The binder covers a mostly helical face of a bacterial HPt domain-containing protein, along with an acidic loop between two of its helices. Leucine, isoleucine and phenylalanine side chains form a hydrophobic patch on this surface, among polar and charged neighbours.

Target sequence: MEAINNLRSLGDEGDDTFLREIITIYLEDTPLRIADLKKSFHDGDKALFTRSAHTIKGSSANVGSSRVRSIAEQIEQRSKVEPIAGLADLIKELDQAYAEASKRLASYQV

The binder is an antibody Fv whose heavy and light chains start as: VH: QVQLQQSGAEVKKPGESLKISCKGSGYDFTDSFIGWVRQMPGKGLEWMGIIYVYSSPSRYSPSFQGQVTISADKSISTAYMQWSSLKASDTAMYYCARIGQYDDEDSGIYGFSGFDIWGQGTMVTVSS VL: DIQMTQSPSTLSASVGDRVTITCRASQSISNNLAWYQQKPGKAPKLLIYQASNLQSGVPSRFSGSESGTEFTLTISSLQPDDFATYYCQQTYSSPWTFGQGTKLEIK

Here is the predicted structure of the unmutated complex.
């Protein structure tokens, strides 16, 4: 949870308000980006697919969702060098990783 | 190359409004936390506040809360600082800077590395 | 707010000298301290983060260390490019306060 402690350093000592705001936004936004990833996968829209993976990677790093970040990075990197049709298993892994991360992160919400 | 480009110098009168900009390039600006630092003439550095560009939550030093507004427009990779009514005491150099992030695989720690990339500064002069 | 007190305020030295600049925190901040170099008319440049980690591209003659709440920046052999003002900054809690600066001048 080192990323959580980094986010805490941006607030007053003992005040988790900023940390909770960042986490709440992540939990509200990331399902939408995963939906974009899945839609672009089905549509064959490589540009949106790669962008969506990139966004998930960056936001996951900031909240310490390490497994989500790692899988999103693999999706992004492979989408640049191979057809996205072959990445279905990674998308399934991403869903599972996000489900685990969201349960853990929910403890920081209001 | 990674850089932050700030808007040009400003000469203003007390009571006027001002919005200055900080544009990032060479990296994904939307993933970053951007801080603002004031330097009054001949003085040291003062941390003013920060913004998470992606979703725009911001946090201010108590000394600057209510004095300025920090904002961002991620669609054009730009952060802003804005005054509604300038005072002569606002005369200073204003820097934007990125909070660096590192992933030390030896220790397995993610962390902030301070301000690793700085804009060139925007000189704001407020005088009658 | 965490106060960061630098010493000395001004330091005169010659090329080739070993110099140290000290920064003391008003409370424990663990290793959450950065050092910056600033030359006249230019933005600060990050030298050291987390008390002792050298930023990429910074010469190895710069080093940082800590003991309790006292932090030290060392330049092992001064070069002409090193005459500047140096700032410490705590990155432990908001606001991320800076020290008042140490001006390093040519003797």
């Amino acid at each position: 949870m080192e990323a959580i402690n980094n986010l805490r350093s941006l607030g007053d000592e003992g005040d988790d308000t900023f940390l909770r705001e960042i986490i709440t936004i992540y939990l509200e936004d990331t399902p939408l980006r995963i939906a974009d990833l899945k839609k672009s996968f089905h549509d064959g829209d490589k540009a949106l697919f790669t962008r969506s993976a990139h966004t998930i990677k960056g936001s996951s790093a900031n909240v310490g969702s390490s497994r989500v970040r790692s899988i999103a990075e693999q999706i992004e990197q492979r989408s640049k060098v191979e057809p996205i049709a072959g990445l279905a298993d990674l998308i399934k892994e991403l869903d599972q990783a996000y489900a685990e991360a969201s349960k853990r992160l929910a403890s920081y919400q209001v | 190359q990674v850089q932050l480009q700030q808007s040009g110098a400003e000469v203003k009168k007390p009571g006027e409004s001002l919005k200055i900009s900080c544009k990032g390039s060479g990296y994904d600006f939307t993933d970053s936390f951007i801080g603002w630092v004031r330097q009054m003439p001949g003085k040291g550095l003062e941390w003013m506040g920060i913004i998470y560009v992606y979703s725009s939550p911001s946090r201010y030093s108590p000394s600057f809360q209510g004095q300025v507004t920090i904002s961002a427009d991620k669609s054009i990779s730009t952060a802003y600082m804005q005054w509604s009514s300038l005072k002569a005491s606002d005369t200073a150099m204003y820097y934007c800077a990125r909070i660096g992030q590192y992933d030390d695989e030896d220790s397995g720690i993610y962390g902030f590395s301070g301000f690793d990339i700085w804009g060139q500064g925007t000189m704001v002069t407020v005088s009658s | 707010d965490i106060q960061m007190t630098q010493s000395p305020s001004t330091l005169s030295a010659s090329v080739g000298d070993r110099v140290t600049i000290t920064c003391r925190a008003s409370q424990s901040i663990s290793n959450n301290l950065a050092w910056y170099q600033q030359k006249p008319g230019k933005a600060p440049k990050l030298l050291i983060y987390q008390a002792s980690n050298l930023q990429s591209g910074v010469p190895s003659r710069f080093s940082g260390s800590e003991s309790g709440t006292e932090f030290t920046l060392t330049i092992s052999s001064l070069q002409p490019d090193d005459f500047a003002t140096y700032y410490c900054q705590q990155t432990y809690s908001s606001p991320w306060t800076f020290g008042q600066g140490t001006k390093l001048e040519i003797k």

All structures and binding effects described here come from computation, and none is measured. Numbering runs sequentially along each chain. Binder residues are marked heavy or light, and residues with neither word belong to the target. Each mutant is built on and compared with the running best, initially the starting design.

Heavy Y52, in CDR-H2, rests against target I22 and hydrogen-bonds to N62. Is heavy Y52P expected to enhance or reduce affinity?

It is expected to reduce it, so the starting design stays. Proline touches F18 and I22 but cannot make the bond to N62. Nearby, heavy I50 loses F18 and heavy P57 loses I22, while heavy D28 trades its hydrogen bond to H54 for a salt bridge with K57, close to the like-charged E76. The missing N62 bond and disturbed packing probably account for the decline.

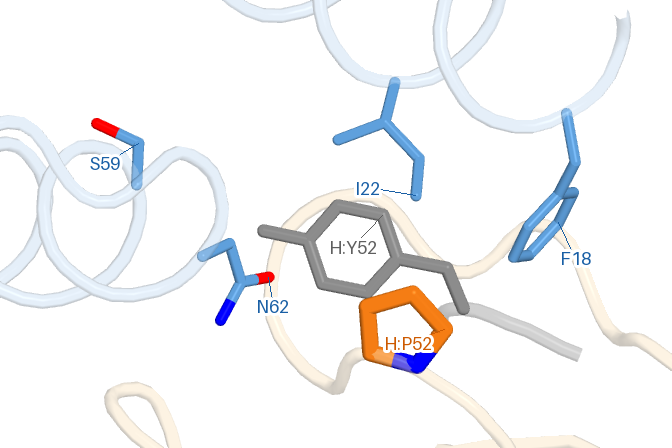
Heavy Y52P is shown with the old side chain in gray, the new one in orange, and target F18, I22, S59 and N62 in blue. The close-ups each come from a single predicted structure, whose polar contacts are dashed; the text follows the consensus of the predictions, so the two can differ.

Heavy R59 in CDR-H2 lies against target F18, and heavy F112 in CDR-H3 covers N6 and L10. Is the mutant with heavy R59V and heavy F112I a stronger binder?

No, it is predicted to be far weaker, and neither edit is kept. Valine still meets F18, but isoleucine retains only N6. Losing aromatic cover over L10 may be costly, as may removing a positive charge near the acidic loop, but the two effects cannot be separated.

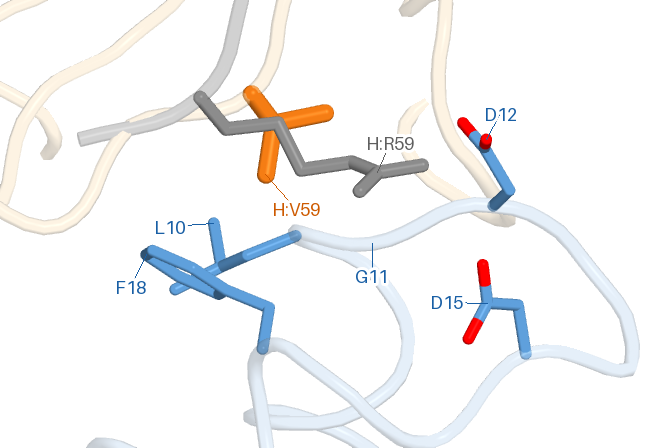
Heavy R59V is shown with target L10, G11, D12, D15 and F18.

Heavy P57 in CDR-H2 contacts target F18, E21, I22 and I25, while light Y92 in CDR-L3 leans on E13 and hydrogen-bonds to it. What happens to binding when the binder carries heavy P57T and light Y92K?

Binding is predicted to improve, and both edits enter the running best. Threonine keeps the proline's contacts except I25, and lysine only grazes S9 and E13. Heavy F33 gains contact with N62, heavy Y54 with S59 and light S94 with L10, though heavy I50 loses F18. A hydroxyl near E21 and a positive charge near the acidic loop could each suit the target, but neither edit can be credited alone.

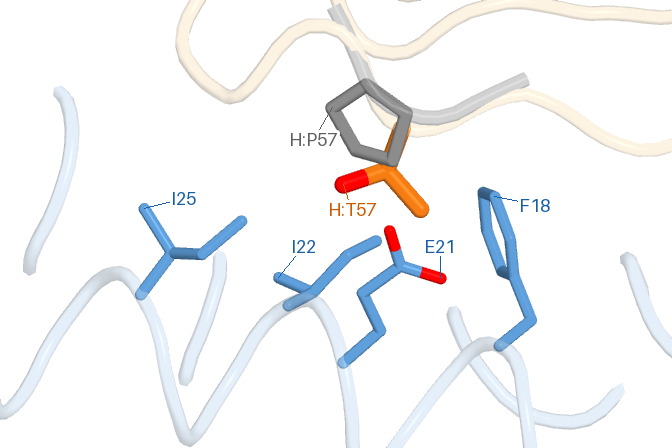
Heavy P57T appears beside target F18, E21, I22 and I25.

Heavy G111, in CDR-H3, only just reaches target N6. Would you expect heavy G111I to help the binder engage the target?

Yes, it is expected to help, and it is carried forward. Isoleucine merely brushes E2 and N6, but a salt bridge appears between heavy D103 and target R69. The benefit may be indirect, with a branched residue restricting a loop that glycine leaves flexible.

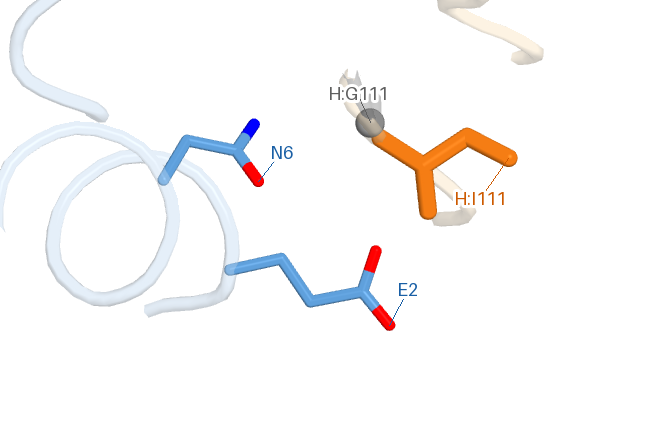
Heavy G111I is drawn with target E2 and N6.

Light S93, in CDR-L3, makes glancing contact with target S9, G11 and E13. Is it true that light S93H would impair recognition of the target?

It is not; predicted recognition stays steady, and the running best keeps serine. Histidine settles against E13, but without a hydrogen bond or salt bridge this contact seems to add little.

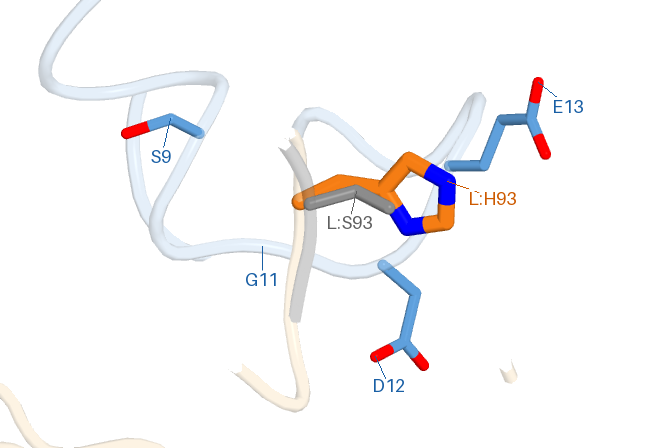
Light S93H is shown with target S9, G11, D12 and E13.

Light S94, in CDR-L3, forms backbone-to-backbone hydrogen bonds with target S9 and G11 and fits against L10 and G11. Is light S94F expected to raise or lower affinity?

It is expected to lower it sharply, and the edit is dropped. Phenylalanine preserves those contacts, heavy W47 gains L10, and heavy R59 gains G11 and D12, yet light Q27 loses its hydrogen bond to E13. A bulky ring where the backbones meet may shift the target's loop unfavorably, though the contacts alone do not explain so large a loss.

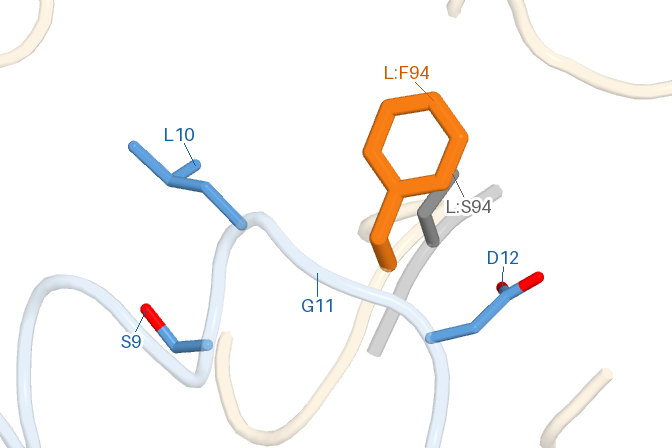
Light S94F appears with target S9, L10, G11 and D12.

The same serine, paired with the backbone of target S9 and G11, can also be exchanged for a long, charged residue. Is the light S94R mutant a stronger binder?

No, it is modelled as weaker, so serine stays. Arginine keeps the backbone bonds and adds a salt bridge with D12, but gives up L10. Together with the phenylalanine result, this suggests that a small side chain suits this spot better than one offering extra contacts.

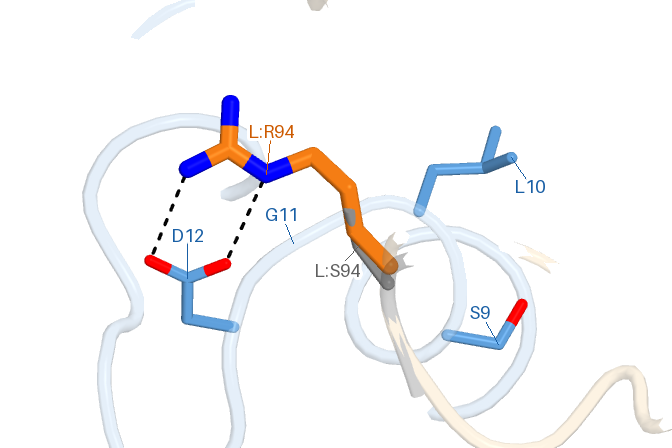
Light S94R appears with target S9, L10, G11 and D12.

Heavy I99, in CDR-H3, presses against target L10. What happens to binding with heavy I99L?

Predicted binding deteriorates greatly, and isoleucine is retained. Leucine makes no lasting contact with the target, and heavy F33 loses its contact with N62. Since leucine and isoleucine are the same size, the position of the branch probably determines the fit against L10.

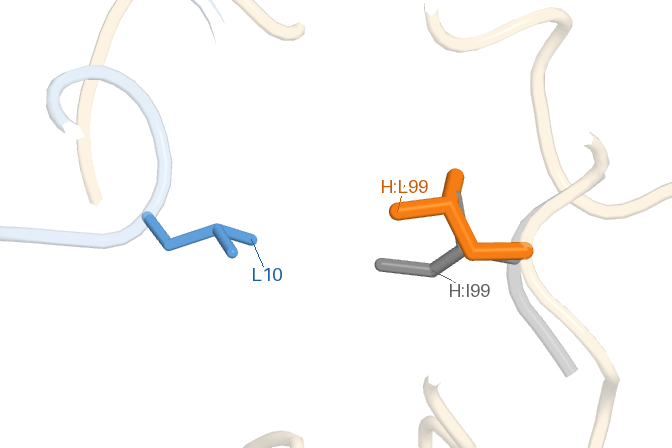
Heavy I99L is drawn with target L10.

Heavy S58, in CDR-H2, skims target F18. Would you expect heavy S58W to help the binder engage?

No, modelled engagement seems unaffected, and the edit is not kept. Tryptophan also does no more than skim F18, so its added bulk probably points away from the target.

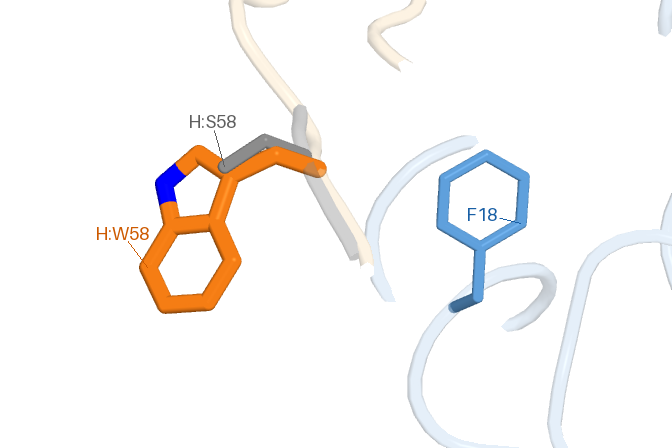
Heavy S58W is shown with target F18.

Heavy F33, in CDR-H1, nestles among target L7, L10, F18 and N62. Is it true that heavy F33Y would impair recognition?

It is; recognition is predicted to suffer, so phenylalanine stays. Tyrosine makes its own hydrogen bond to N62 but loses L7. Heavy D31 and heavy Q101 both lose their bonds to N62, and heavy Y54 leaves S59. The added hydroxyl appears to disrupt an existing polar network.

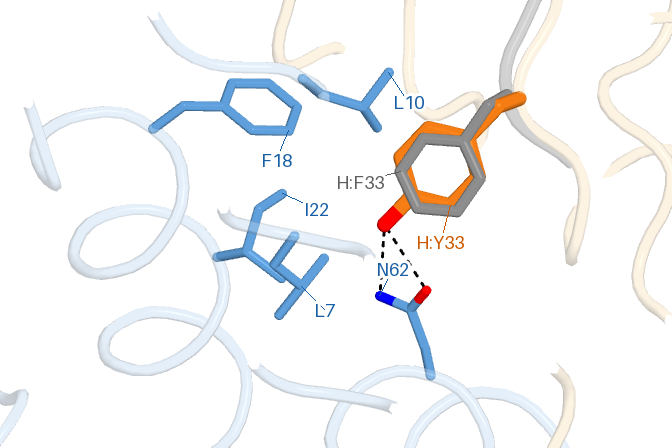
Heavy F33Y is drawn among target L7, L10, F18, I22 and N62.

In the running best, heavy Y52 lies against target I22 and N62 and hydrogen-bonds to the latter. Is heavy Y52F expected to be affinity-enhancing or affinity-reducing?

It is expected to be strongly reducing, and tyrosine remains. The ring still meets both residues, but the hydrogen bond is gone, and heavy Y54 exchanges contact with S59 for I25. Proline and phenylalanine both forfeit the N62 bond and both fare worse, which points to the hydroxyl as important.

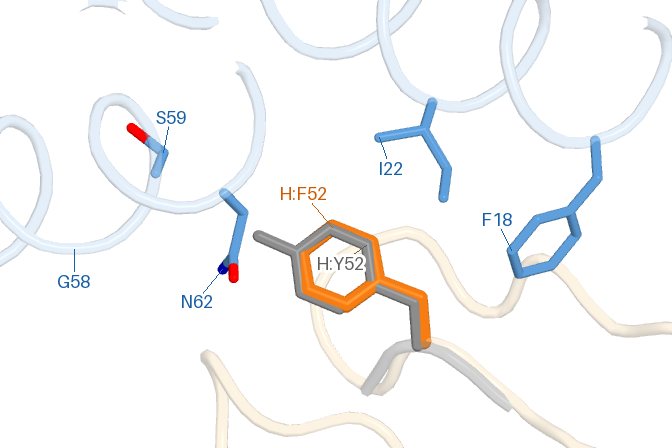
Heavy Y52F is shown with target F18, I22, G58, S59 and N62.

Heavy S55, in CDR-H2, sits against target I25. Is the heavy S55P mutant a stronger binder?

No, it is computed to be much weaker and is set aside. Proline still touches I25, but heavy F33 loses F18 and heavy Y54 loses S59, while heavy T57 swaps packing against E21 for a hydrogen bond. Proline's constrained backbone may distort the loop and displace the nearby aromatic rings.

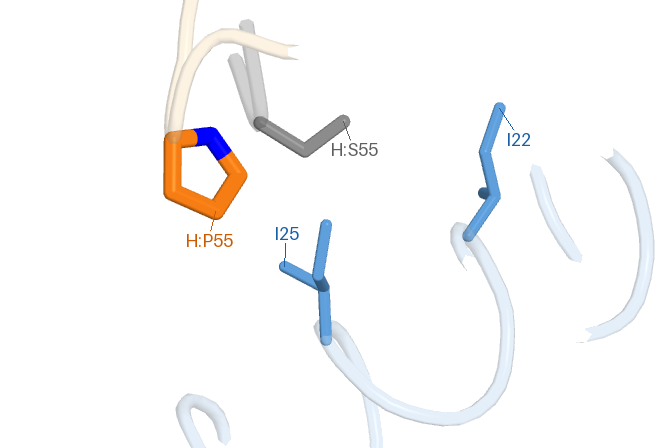
Heavy S55P appears beside target I22 and I25.

Heavy D31, in CDR-H1, touches target G58 and bonds to N62 through its backbone. What happens to binding when the binder carries heavy D31Y?

Binding is predicted to stay level, leaving the running best unchanged. Tyrosine keeps both interactions and extends to S59. Any gain from this packing may be offset by the cost of accommodating its hydroxyl, which finds no partner on the target.

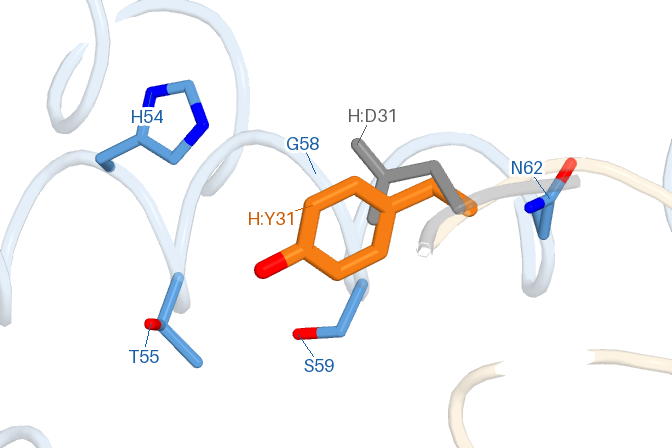
Heavy D31Y is drawn with target H54, T55, G58, S59 and N62.

Heavy Y110, in CDR-H3, rests on target A61 in the running best. Would you expect heavy Y110W to help engagement?

No, engagement seems unchanged in the prediction, and tyrosine stays. Tryptophan contacts A61 and R69, hydrogen-bonds to N62 and makes a backbone bond to N6. These added contacts do not explain the level outcome.

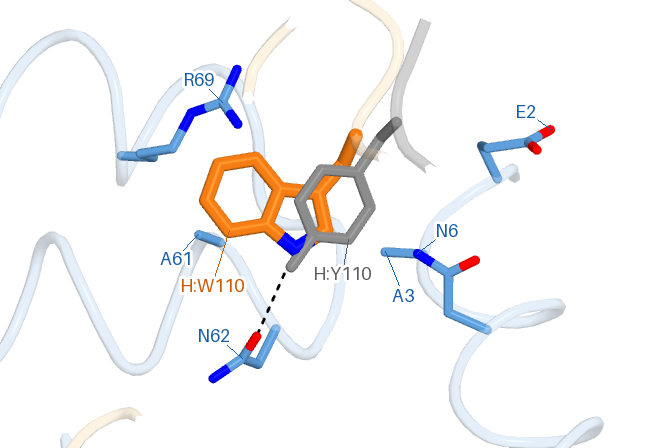
Heavy Y110W is shown with target E2, A3, N6, A61, N62 and R69.

The ring of heavy F33 spans target L7, L10, F18 and N62. Is it true that heavy F33L would impair recognition?

Yes, the predicted impairment is severe, and the edit is discarded. Leucine holds on to L10 alone. It is probably too small to span the patch, while tyrosine brings an intrusive hydroxyl, leaving phenylalanine the best fit among those tried.

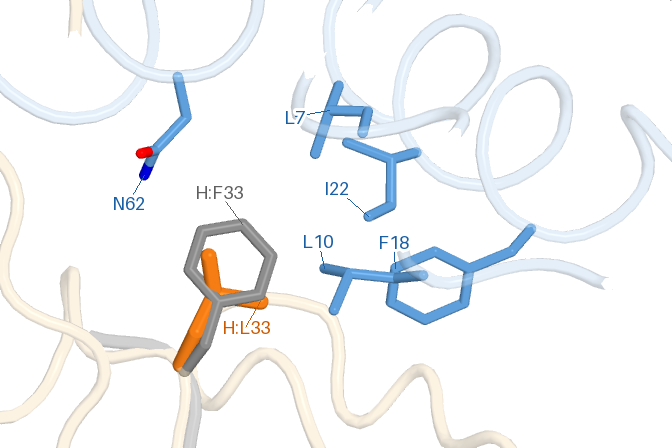
Heavy F33L is drawn among target L7, L10, F18, I22 and N62.

Heavy E105, in CDR-H3, has no consistent contact with the target. Is heavy E105F expected to enhance or reduce affinity?

It is expected to do neither, and glutamate is kept. Phenylalanine lies against R69, but contact with this long, flexible side chain apparently brings little net benefit.

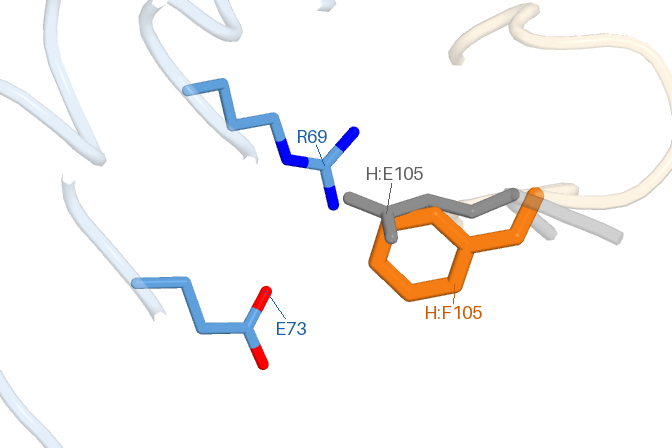
Heavy E105F appears with target R69 and E73.

Heavy D31 still touches target G58 and makes its backbone bond to N62. Is the heavy D31F mutant a stronger binder?

Yes, it is predicted to be stronger and becomes the running best. Phenylalanine keeps the backbone bond and spreads across T55, G58 and S59. Because glycine has no side chain, G58 leaves room for a ring to lie close to the helix. Tyrosine neither reaches T55 nor helps, so the absence of a hydroxyl may let this ring seat better.

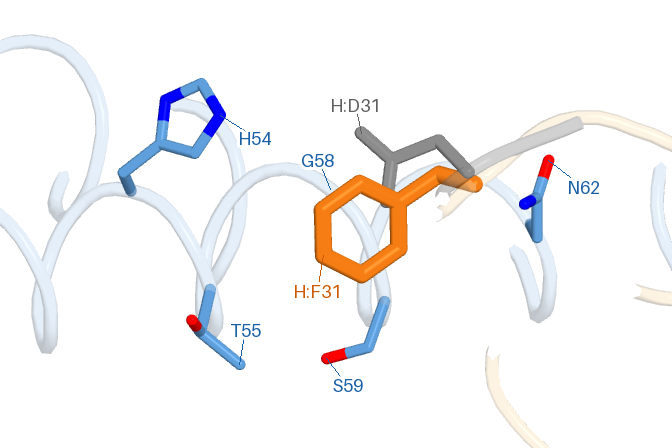
Heavy D31F is drawn with target H54, T55, G58, S59 and N62.

The best design overall combines heavy D31F, heavy P57T, heavy G111I and light Y92K. It is predicted to bind far better than the starting design, and its interface is modelled with confidence.

Final sequence: VH: QVQLQQSGAEVKKPGESLKISCKGSGYDFTFSFIGWVRQMPGKGLEWMGIIYVYSSTSRYSPSFQGQVTISADKSISTAYMQWSSLKASDTAMYYCARIGQYDDEDSGIYIFSGFDIWGQGTMVTVSS VL: DIQMTQSPSTLSASVGDRVTITCRASQSISNNLAWYQQKPGKAPKLLIYQASNLQSGVPSRFSGSESGTEFTLTISSLQPDDFATYYCQQTKSSPWTFGQGTKLEIK

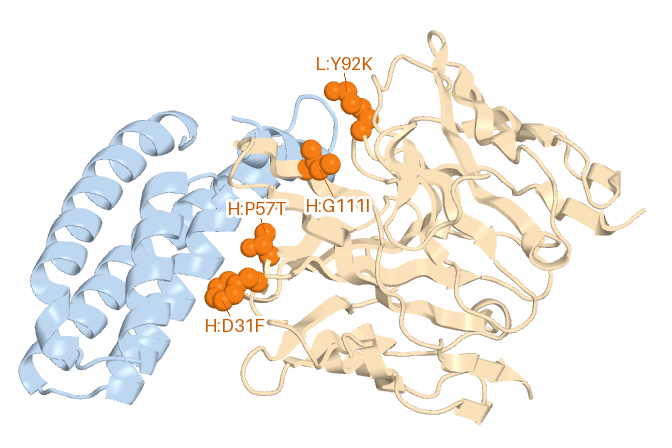
The whole final complex shows the target in pale blue and the binder in pale orange, with the side chains that differ from the start as orange spheres.

Against this target, the predictions favor closely fitted hydrophobic side chains over L7, L10 and F18: phenylalanine at heavy 33, isoleucine at heavy 99 and, less certainly, phenylalanine at heavy 112. They also favor an intact hydrogen-bond network around target N62, supplied by the hydroxyl of heavy Y52, by heavy Q101 and by the backbone of heavy 31. Light 94 does best as a small serine, with its backbone paired to target S9 and G11.

Around this core, the predictions favor a nonpolar ring at heavy 31, isoleucine over glycine at heavy 111, and threonine at heavy 57 together with lysine at light 92. They argue against proline at heavy 52 or 55, bulk at light 94, leucine at heavy 33 or 99, adding a hydroxyl at heavy 33 or removing it at heavy 52, and pairing heavy R59V with heavy F112I. Larger aromatic side chains at heavy 58, 105 or 110, or at light 93, bring no predicted gain, even where they add contacts.